The target is a transcriptional regulator of the AsnC family from Fluviicola. The site of interest combines a helix, a beta strand and nearby loops, with a mix of hydrophobic and polar side chains.

Target sequence: MNALDSIDKQIIALLQSNGKMNNKEIAGKIGLSVTPTFERIKRLERIGVIQGYTALINRKAIGKELKVVCQVSLKSHEKEGIDVFESAIKELSEVSHAYHVAGATDYMLIIEVGNMEMYQDFLKNQLAGIPHIGQVNSSFVMSELK

The starting design is a 67-residue minibinder: SDEAQVRRFERLSRQAVRVARESRGDFPGIVLRLAVALDHAGFRYTSEVELRDGRVTVVNRRRRLPQ

Predicted structure:
């Protein structure tokens, strides 16, 4: 498909660092006028290189200060059990990210909740009810380095 | 700071012990892990608390930093 040229890569880097950077500022940094800069950004969006824009949120400010890396092993790896687990996880708002992994466990979930009591409620009332769970390992995030 | 991180570690450790005890019946095996690493006086000190089915194991390590 279309290769990204060096100007495209510069635009991507600028928007990765500041998604609210306006077209005039971007144009100045890449050495183009505003119109061709805008057209390049629109093309990157249209072809799916830029999939969207989002905000970085201070989790403490919205009551989600506790972050947990939760690893889950299933009792069996039959397709039906996998499908049930994955469907259930997709519906849980406490789960901000979920990965099917190759390794010592089957899944790695990132859980964002307000405090340990809410994490306990998640474990008891949401996770424990999903069939075929074997072992659950919770690693509590002490600090985020990136 | 190291002091603030240690206080957070201590608070979470107490809460994790409670959660491990109260969740024992809900899972075949529940493991809660906490770890903190501190740099002090040319050494890295690492403290890890593992709570498994209500049993607490503490592992402390001391490692000389390079240079």
């Amino acid at each position: 498909m279309n290769a990204l040229d060096s100007i495209d890569k510069q635009i991507i880097a600028l928007l990765q660092s500041n998604g609210k950077m306006n077209n005039k500022e971007i144009a100045g940094k890449i050495g183009l006028s505003v119109t061709p800069t805008f057209e390049r950004i629109k093309r990157l969006e249209r072809i799916g290189v830029i999939q969207g824009y989002t905000a970085l949120i201070n989790r403490k400010a919205i009551g989600k200060e506790l972050k947990v890396v939760c690893q889950v092993s299933l009792k069996s790896h039959e397709k039906e059990g996998i499908d049930v687990f994955e469907s259930a996880i997709k519906e849980l708002s406490e789960v901000s990210h979920a990965y099917h992994v190759a390794g010592a466990t089957d899944y790695m979930l990132i859980i964002e909740v307000g405090n340990m009591e809410m994490y306990q409620d998640f474990l008891k009332n949401q996770l424990a009810g999903i069939p075929h769970i074997g072992q659950v390992n919770s690693s509590f995030v002490m600090s985020e380095l990136k | 700071s190291d002091e603030a991180q240690v206080r957070r570690f201590e608070r979470l450790s107490r809460q994790a012990v409670r959660v491990a005890r109260e969740s024992r019946g809900d899972f075949p095996g529940i493991v809660l892990r906490l770890a903190v690493a501190l740099d002090h006086a040319g050494f890295r000190y690492t403290s890890e608390v593992e709570l498994r089915d209500g049993r607490v194991t503490v592992v402390n390590r001391r490692r000389r930093l390079p240079q």

On the target, the helical part of the site runs from Met116 to Ala128 and the strand from Gly134 to Phe140, followed by a loop carrying Val141 and Met142. Every structure and binding outcome here comes from prediction, and none has been measured. Each candidate is made from the current lead, the best design so far, and compared with it.

## Candidate 1: V59T

V59T, in the binder's third strand, is predicted to be deleterious. Threonine keeps valine's branched shape but trades a methyl for a hydroxyl. Neither this candidate nor the starting design can be placed reliably on the target, so contacts cannot explain the result.

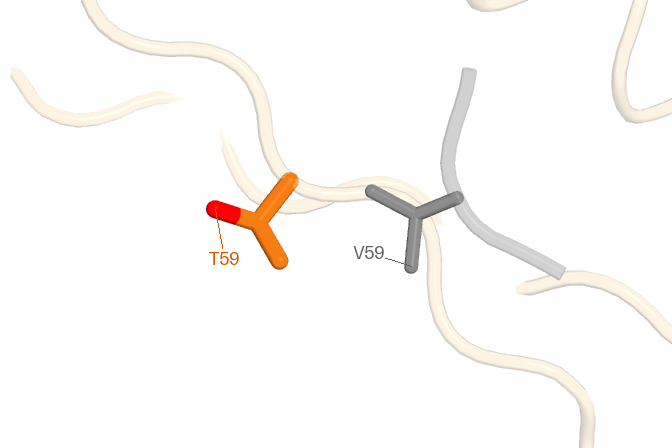
V59T with the old binder overlaid on the new pose: the old side chain is gray, the new one orange, and target residues, blue when drawn, are too distant to appear. Dashes in these pictures mark polar contacts in a single prediction; some don't hold up in repeat predictions, and the text doesn't count them.

## Candidate 2: F9M, L12Y, F27D, P28A

Combining F9M and L12Y in the first helix with F27D and P28A in the following loop is expected to hurt. The helix loses one aromatic ring and gains another, while the loop gains a charge and loses a rigid proline. The binding mode remains uncertain, and no single edit can be blamed.

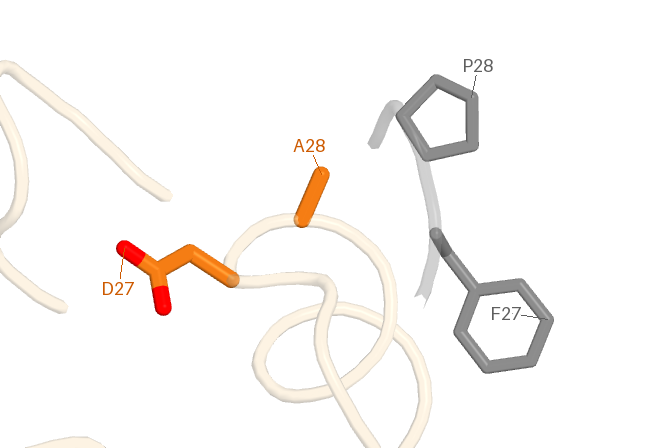
F27D and P28A, with the old binder overlaid on the new pose.

## Candidate 3: A35L

With A35L in the first strand, predicted binding is reduced. Leucine adds hydrophobic bulk, but without a dependable model of the complex, what it meets is unknown.

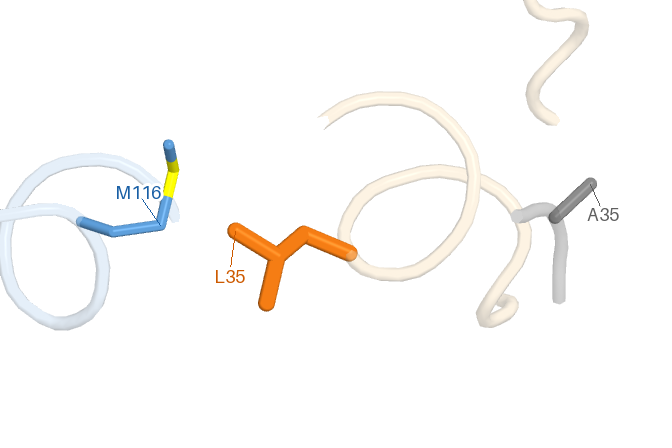
A35L in overlay, with target Met116.

## Candidate 4: F27L

The loop edit F27L gives a design predicted to bind more weakly. The side chain stays hydrophobic but loses its ring, and there are no trustworthy contacts to interpret.

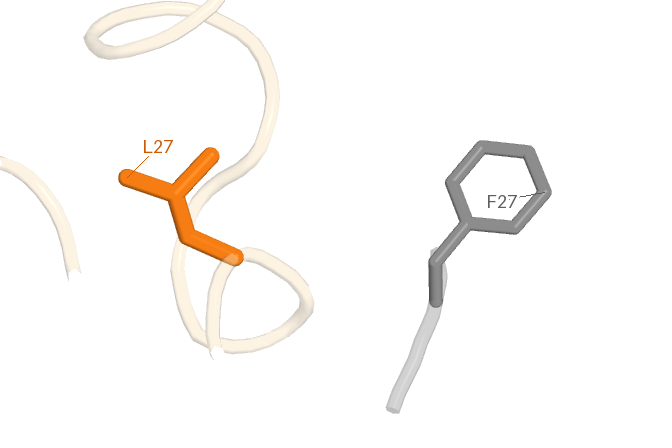
F27L, with the two binders superimposed.

## Candidate 5: S1D, V6A, G25D, V31L

Together, S1D at the amino terminus, V6A in the first helix, G25D in the loop and V31L in the first strand are predicted to be deleterious. They add negative charge and resize hydrophobic side chains, without settling the binder on the target.

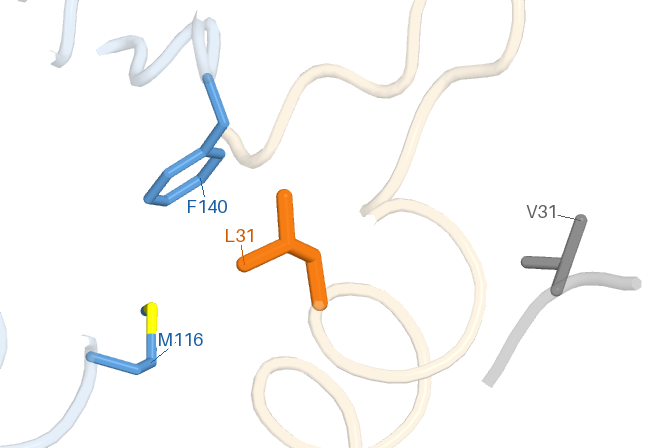
V31L in overlay, with target Met116 and Phe140.

## Candidate 6: F27W, P28I, G29T, I30V

Rewriting the loop with F27W, P28I, G29T and I30V reduces predicted binding. Replacing both proline and glycine could change how the loop turns, though the complex is too uncertain to confirm that.

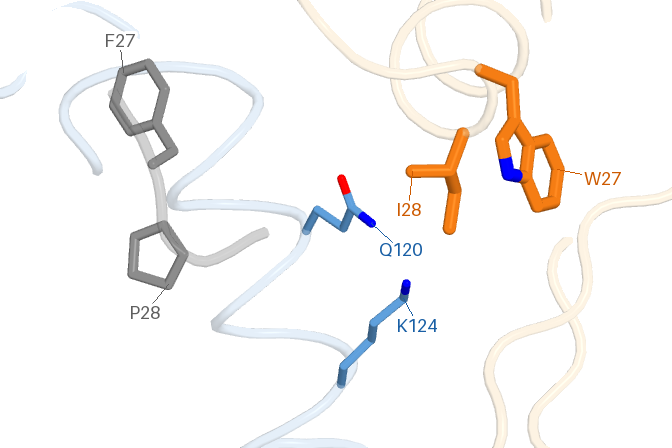
F27W and P28I in overlay, with target Gln120 and Lys124.

## Candidate 7: I30L

I30L, just before the first strand, is expected to hurt. It only moves a branch point along the side chain, and the unresolved interface offers no explanation.

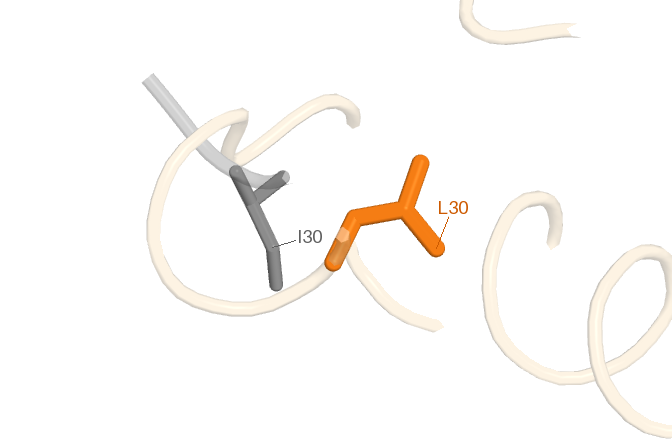
I30L, with the old binder laid over the new.

## Candidate 8: V31L

On its own, V31L is predicted to weaken binding. Leucine generally suits strands less well than valine does, which is a possible cause, but no reliable contacts support it.

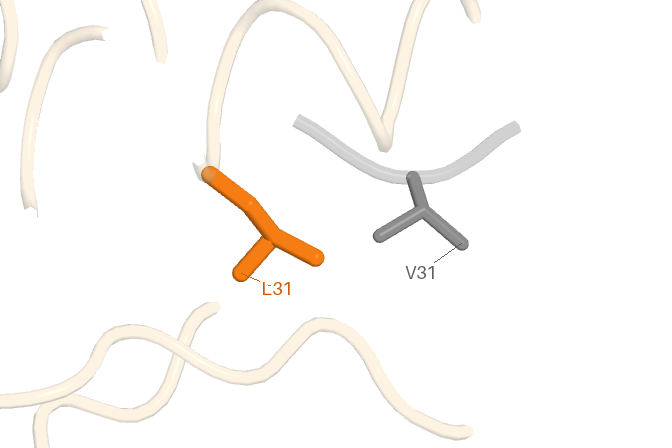
V31L, with the two binders superimposed.

## Candidate 9: R33Q

Predicted binding falls with R33Q, which removes a positive charge from the first strand. Where the binder sits is still unclear, and so is the role of that charge.

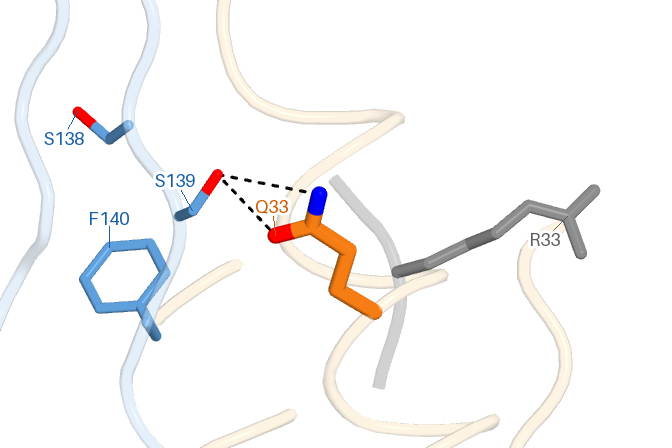
R33Q in overlay, with target Ser138, Ser139 and Phe140.

## Candidate 10: P28M

P28M is predicted to be deleterious. Every candidate so far that replaces this loop proline has lost ground, so its rigidity may be useful, although none provides a credible interface to check.

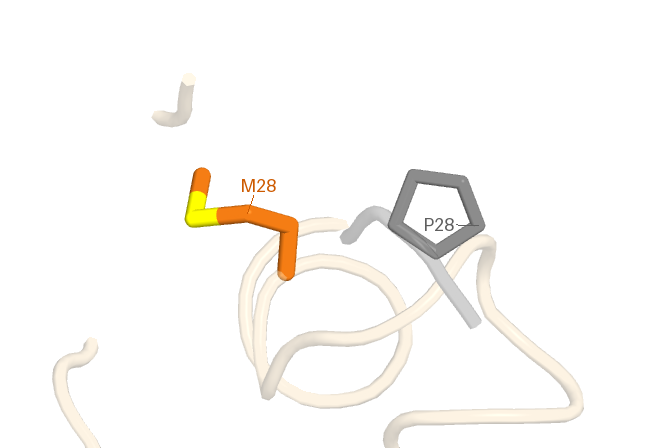
P28M, with the old binder laid over the new.

## Candidate 11: L12V, P28M, G29T, A35F

L12V in the first helix, P28M and G29T in the loop, and A35F in the first strand are jointly expected to hurt. P28M is unfavorable alone, but its share here is unknown, and the placement stays ambiguous. The starting design remains the current lead.

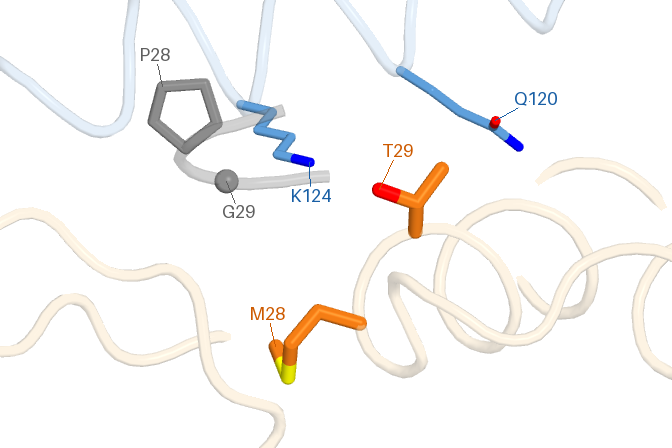
G29T and P28M in overlay, with target Gln120 and Lys124.

## Candidate 12: D26Y

With the loop edit D26Y, the binder is predicted to bind far more tightly. It now takes a well-defined position, with its Tyr26 resting against target Lys124.

An aromatic ring can lie along the hydrocarbon stretch of a lysine, which may help seat this loop on the target helix. Aspartate could also interact with lysine, however, so this contact alone does not explain so large a gain. D26Y is carried forward in the current lead.

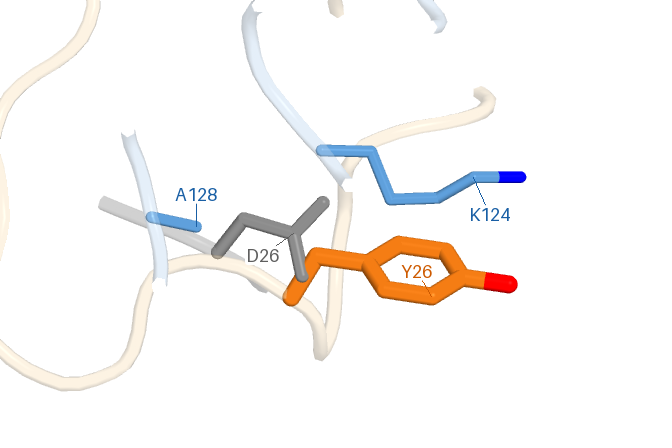
D26Y, with target Lys124 and Ala128.

## Candidate 13: Q15E, A16M, L34F, A35S

Q15E and A16M in the first helix, together with L34F and A35S in the first strand, are predicted to be beneficial. Binder Glu15 lies against target Met116, as the glutamine did. Where Ala16 only grazed target Met116 and Phe140, the longer Met16 packs against Phe140.

In the binder's strand, Phe34 keeps leucine's contact with target Phe140 and also reaches Leu123 and Ser138. Binder Ser35 retains the backbone hydrogen bonds to target Ser138 and Phe140 and adds a hydrogen bond to Ser139. Elsewhere, binder Gln5 now meets target Met142, and binder Arg8 bonds to the backbone of target Val141.

Fuller packing around Phe140 and the added polar contacts plausibly account for the gain, though no edit can be credited individually. All four enter the current lead.

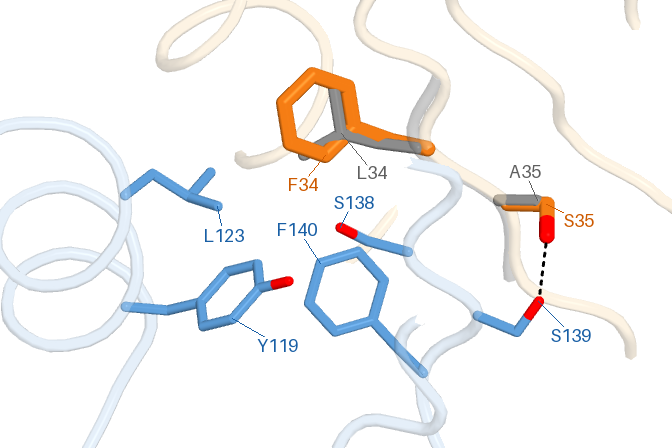
A35S and L34F, with target Tyr119, Leu123, Ser138, Ser139 and Phe140.

## Candidate 14: F9R, E22S, I30S, R33L

Predicted binding is essentially unchanged by F9R and E22S in the first helix, I30S in the loop and R33L in the first strand. Binder Arg9 leans on target Met142, which Phe9 only brushed, and Ser22 preserves glutamate's hydrogen bond to target Gln120. Binder Ser30 trades packing against target Ile133 for a hydrogen bond to its backbone and contact with Gly134.

Binder Leu33 keeps the backbone pairing with target Val136 and Ser138, which needs no arginine side chain, and touches Gln135 as well as Asn137. Elsewhere, binder Leu12 and Arg18 gain contacts with target Phe140 and Gln120, respectively. Binder Phe27 shifts from target Lys124 to Leu127, and binder Val31 loses target Gln135. Gains and losses appear to balance, and the edits are not kept.

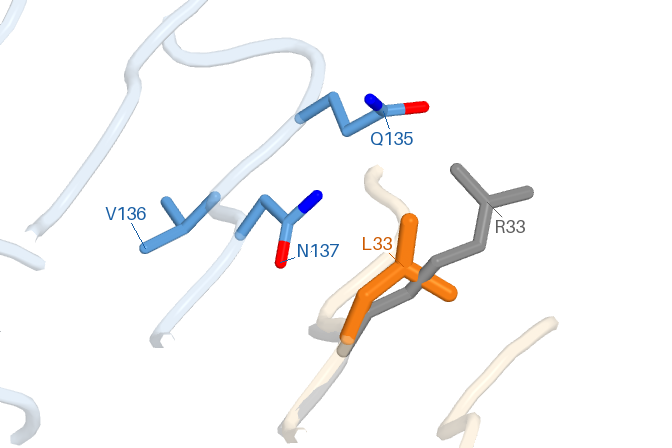
R33L, with target Gln135, Val136 and Asn137.

## Candidate 15: Q5R, R8Y, G25N, Y26D

Q5R and R8Y in the first helix, with G25N and Y26D in the loop, are predicted to be neutral. Binder Arg5 loses glutamine's hydrogen bond to the backbone of target Met142 and most of its packing there. Binder Tyr8 still contacts Met142 but lacks arginine's bonds to the backbone of target Glu65 and Val141. Position 25 has no lasting target contact either way.

The restored Asp26 sits against target Lys124 and forms a salt bridge with it. Binder Ser23 also gains a hydrogen bond to target Gln120, and binder Ile30 reaches target Ala128. Tyrosine at position 26 thus seems dispensable in this combination, perhaps because the rest of the interface now holds the binder in place. The current lead stays as it is.

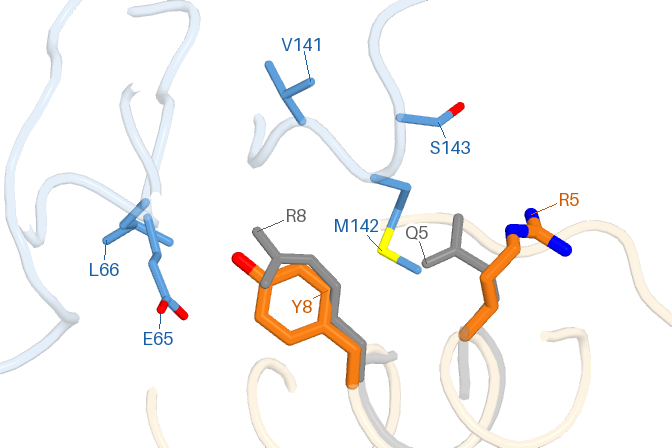
R8Y and Q5R, with target Glu65, Leu66, Val141, Met142 and Ser143.

## Candidate 16: R18A

R18A, in the first helix, leaves predicted binding about the same. The arginine only skims target Met116 and Gln120, and alanine makes no persistent contact, so there is probably little to lose. The edit is not adopted.

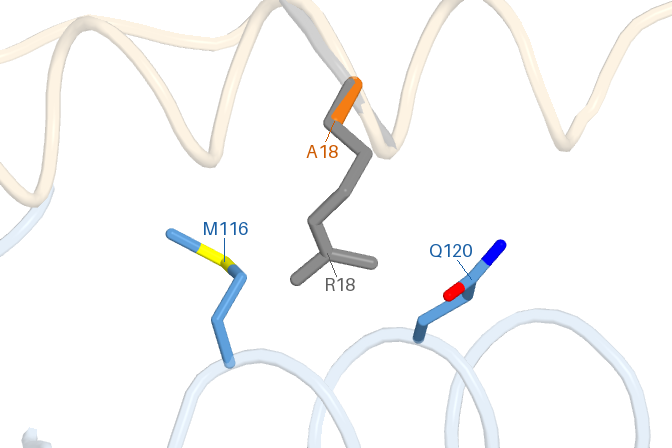
R18A, with target Met116 and Gln120.

## Candidate 17: R8L

R8L, also in the first helix, is expected to make little difference. Leucine maintains packing against target Met142, but its side chain cannot hydrogen-bond to the backbone of Glu65 and Val141. Binder Gln5 also stops packing against Met142. These lost interactions apparently contribute little overall, and the current lead keeps Arg8.

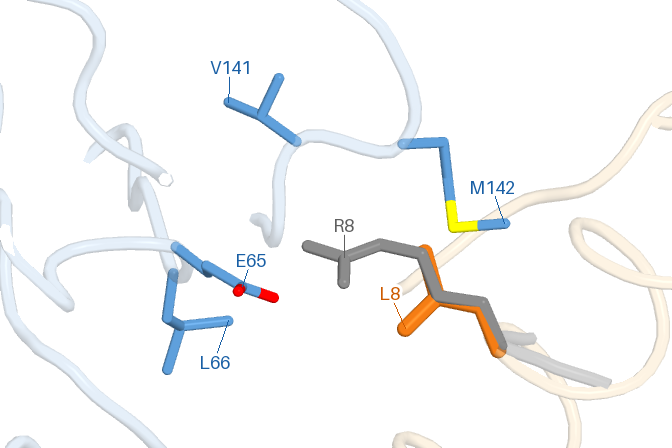
R8L, with target Glu65, Leu66, Val141 and Met142.

## The final design and what the predictions favor

The best design overall is candidate 13, which carries Q15E, A16M, D26Y, L34F and A35S and is predicted to bind far more tightly than the starting design.

Final sequence: SDEAQVRRFERLSREMVRVARESRGYFPGIVLRFSVALDHAGFRYTSEVELRDGRVTVVNRRRRLPQ

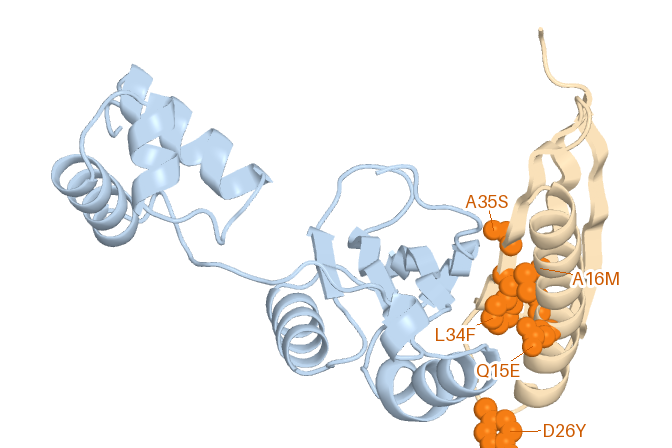
The final complex, with the target pale blue, the binder pale orange and side chains that differ from the start shown as orange spheres.

The predictions favor a binder that pairs a strand with the target's own. Binder Val31, Arg33 and Ser35 make backbone hydrogen bonds along target Gly134, Val136, Ser138 and Phe140. The alternating positions suit hydrophobic side chains: binder Leu32 covers target Val136, while binder Phe34 and Val36 join Met16 around target Phe140. Larger hydrophobic residues at 16 and 34 and a small hydroxyl at 35 are favored as part of a group of edits.

Against the target helix, binder Glu15 and Val19 cover Met116, and a hydrogen-bonding side chain at binder position 22 meets Gln120. The binder's loop sets aromatic Tyr26 and Phe27 against target Lys124. Tyrosine at 26 gives the largest predicted gain, although aspartate is tolerated in a later combination.

Binder positions 8 and 18 look permissive, and changes at 5, 9, 22, 30 and 33 are neutral in groups. The edits to be wary of are F27L, P28M, I30L, V31L, R33Q, A35L and V59T. Each reduces predicted binding alone, but only in a starting design with no settled interface, so that caution may not carry over to the final complex.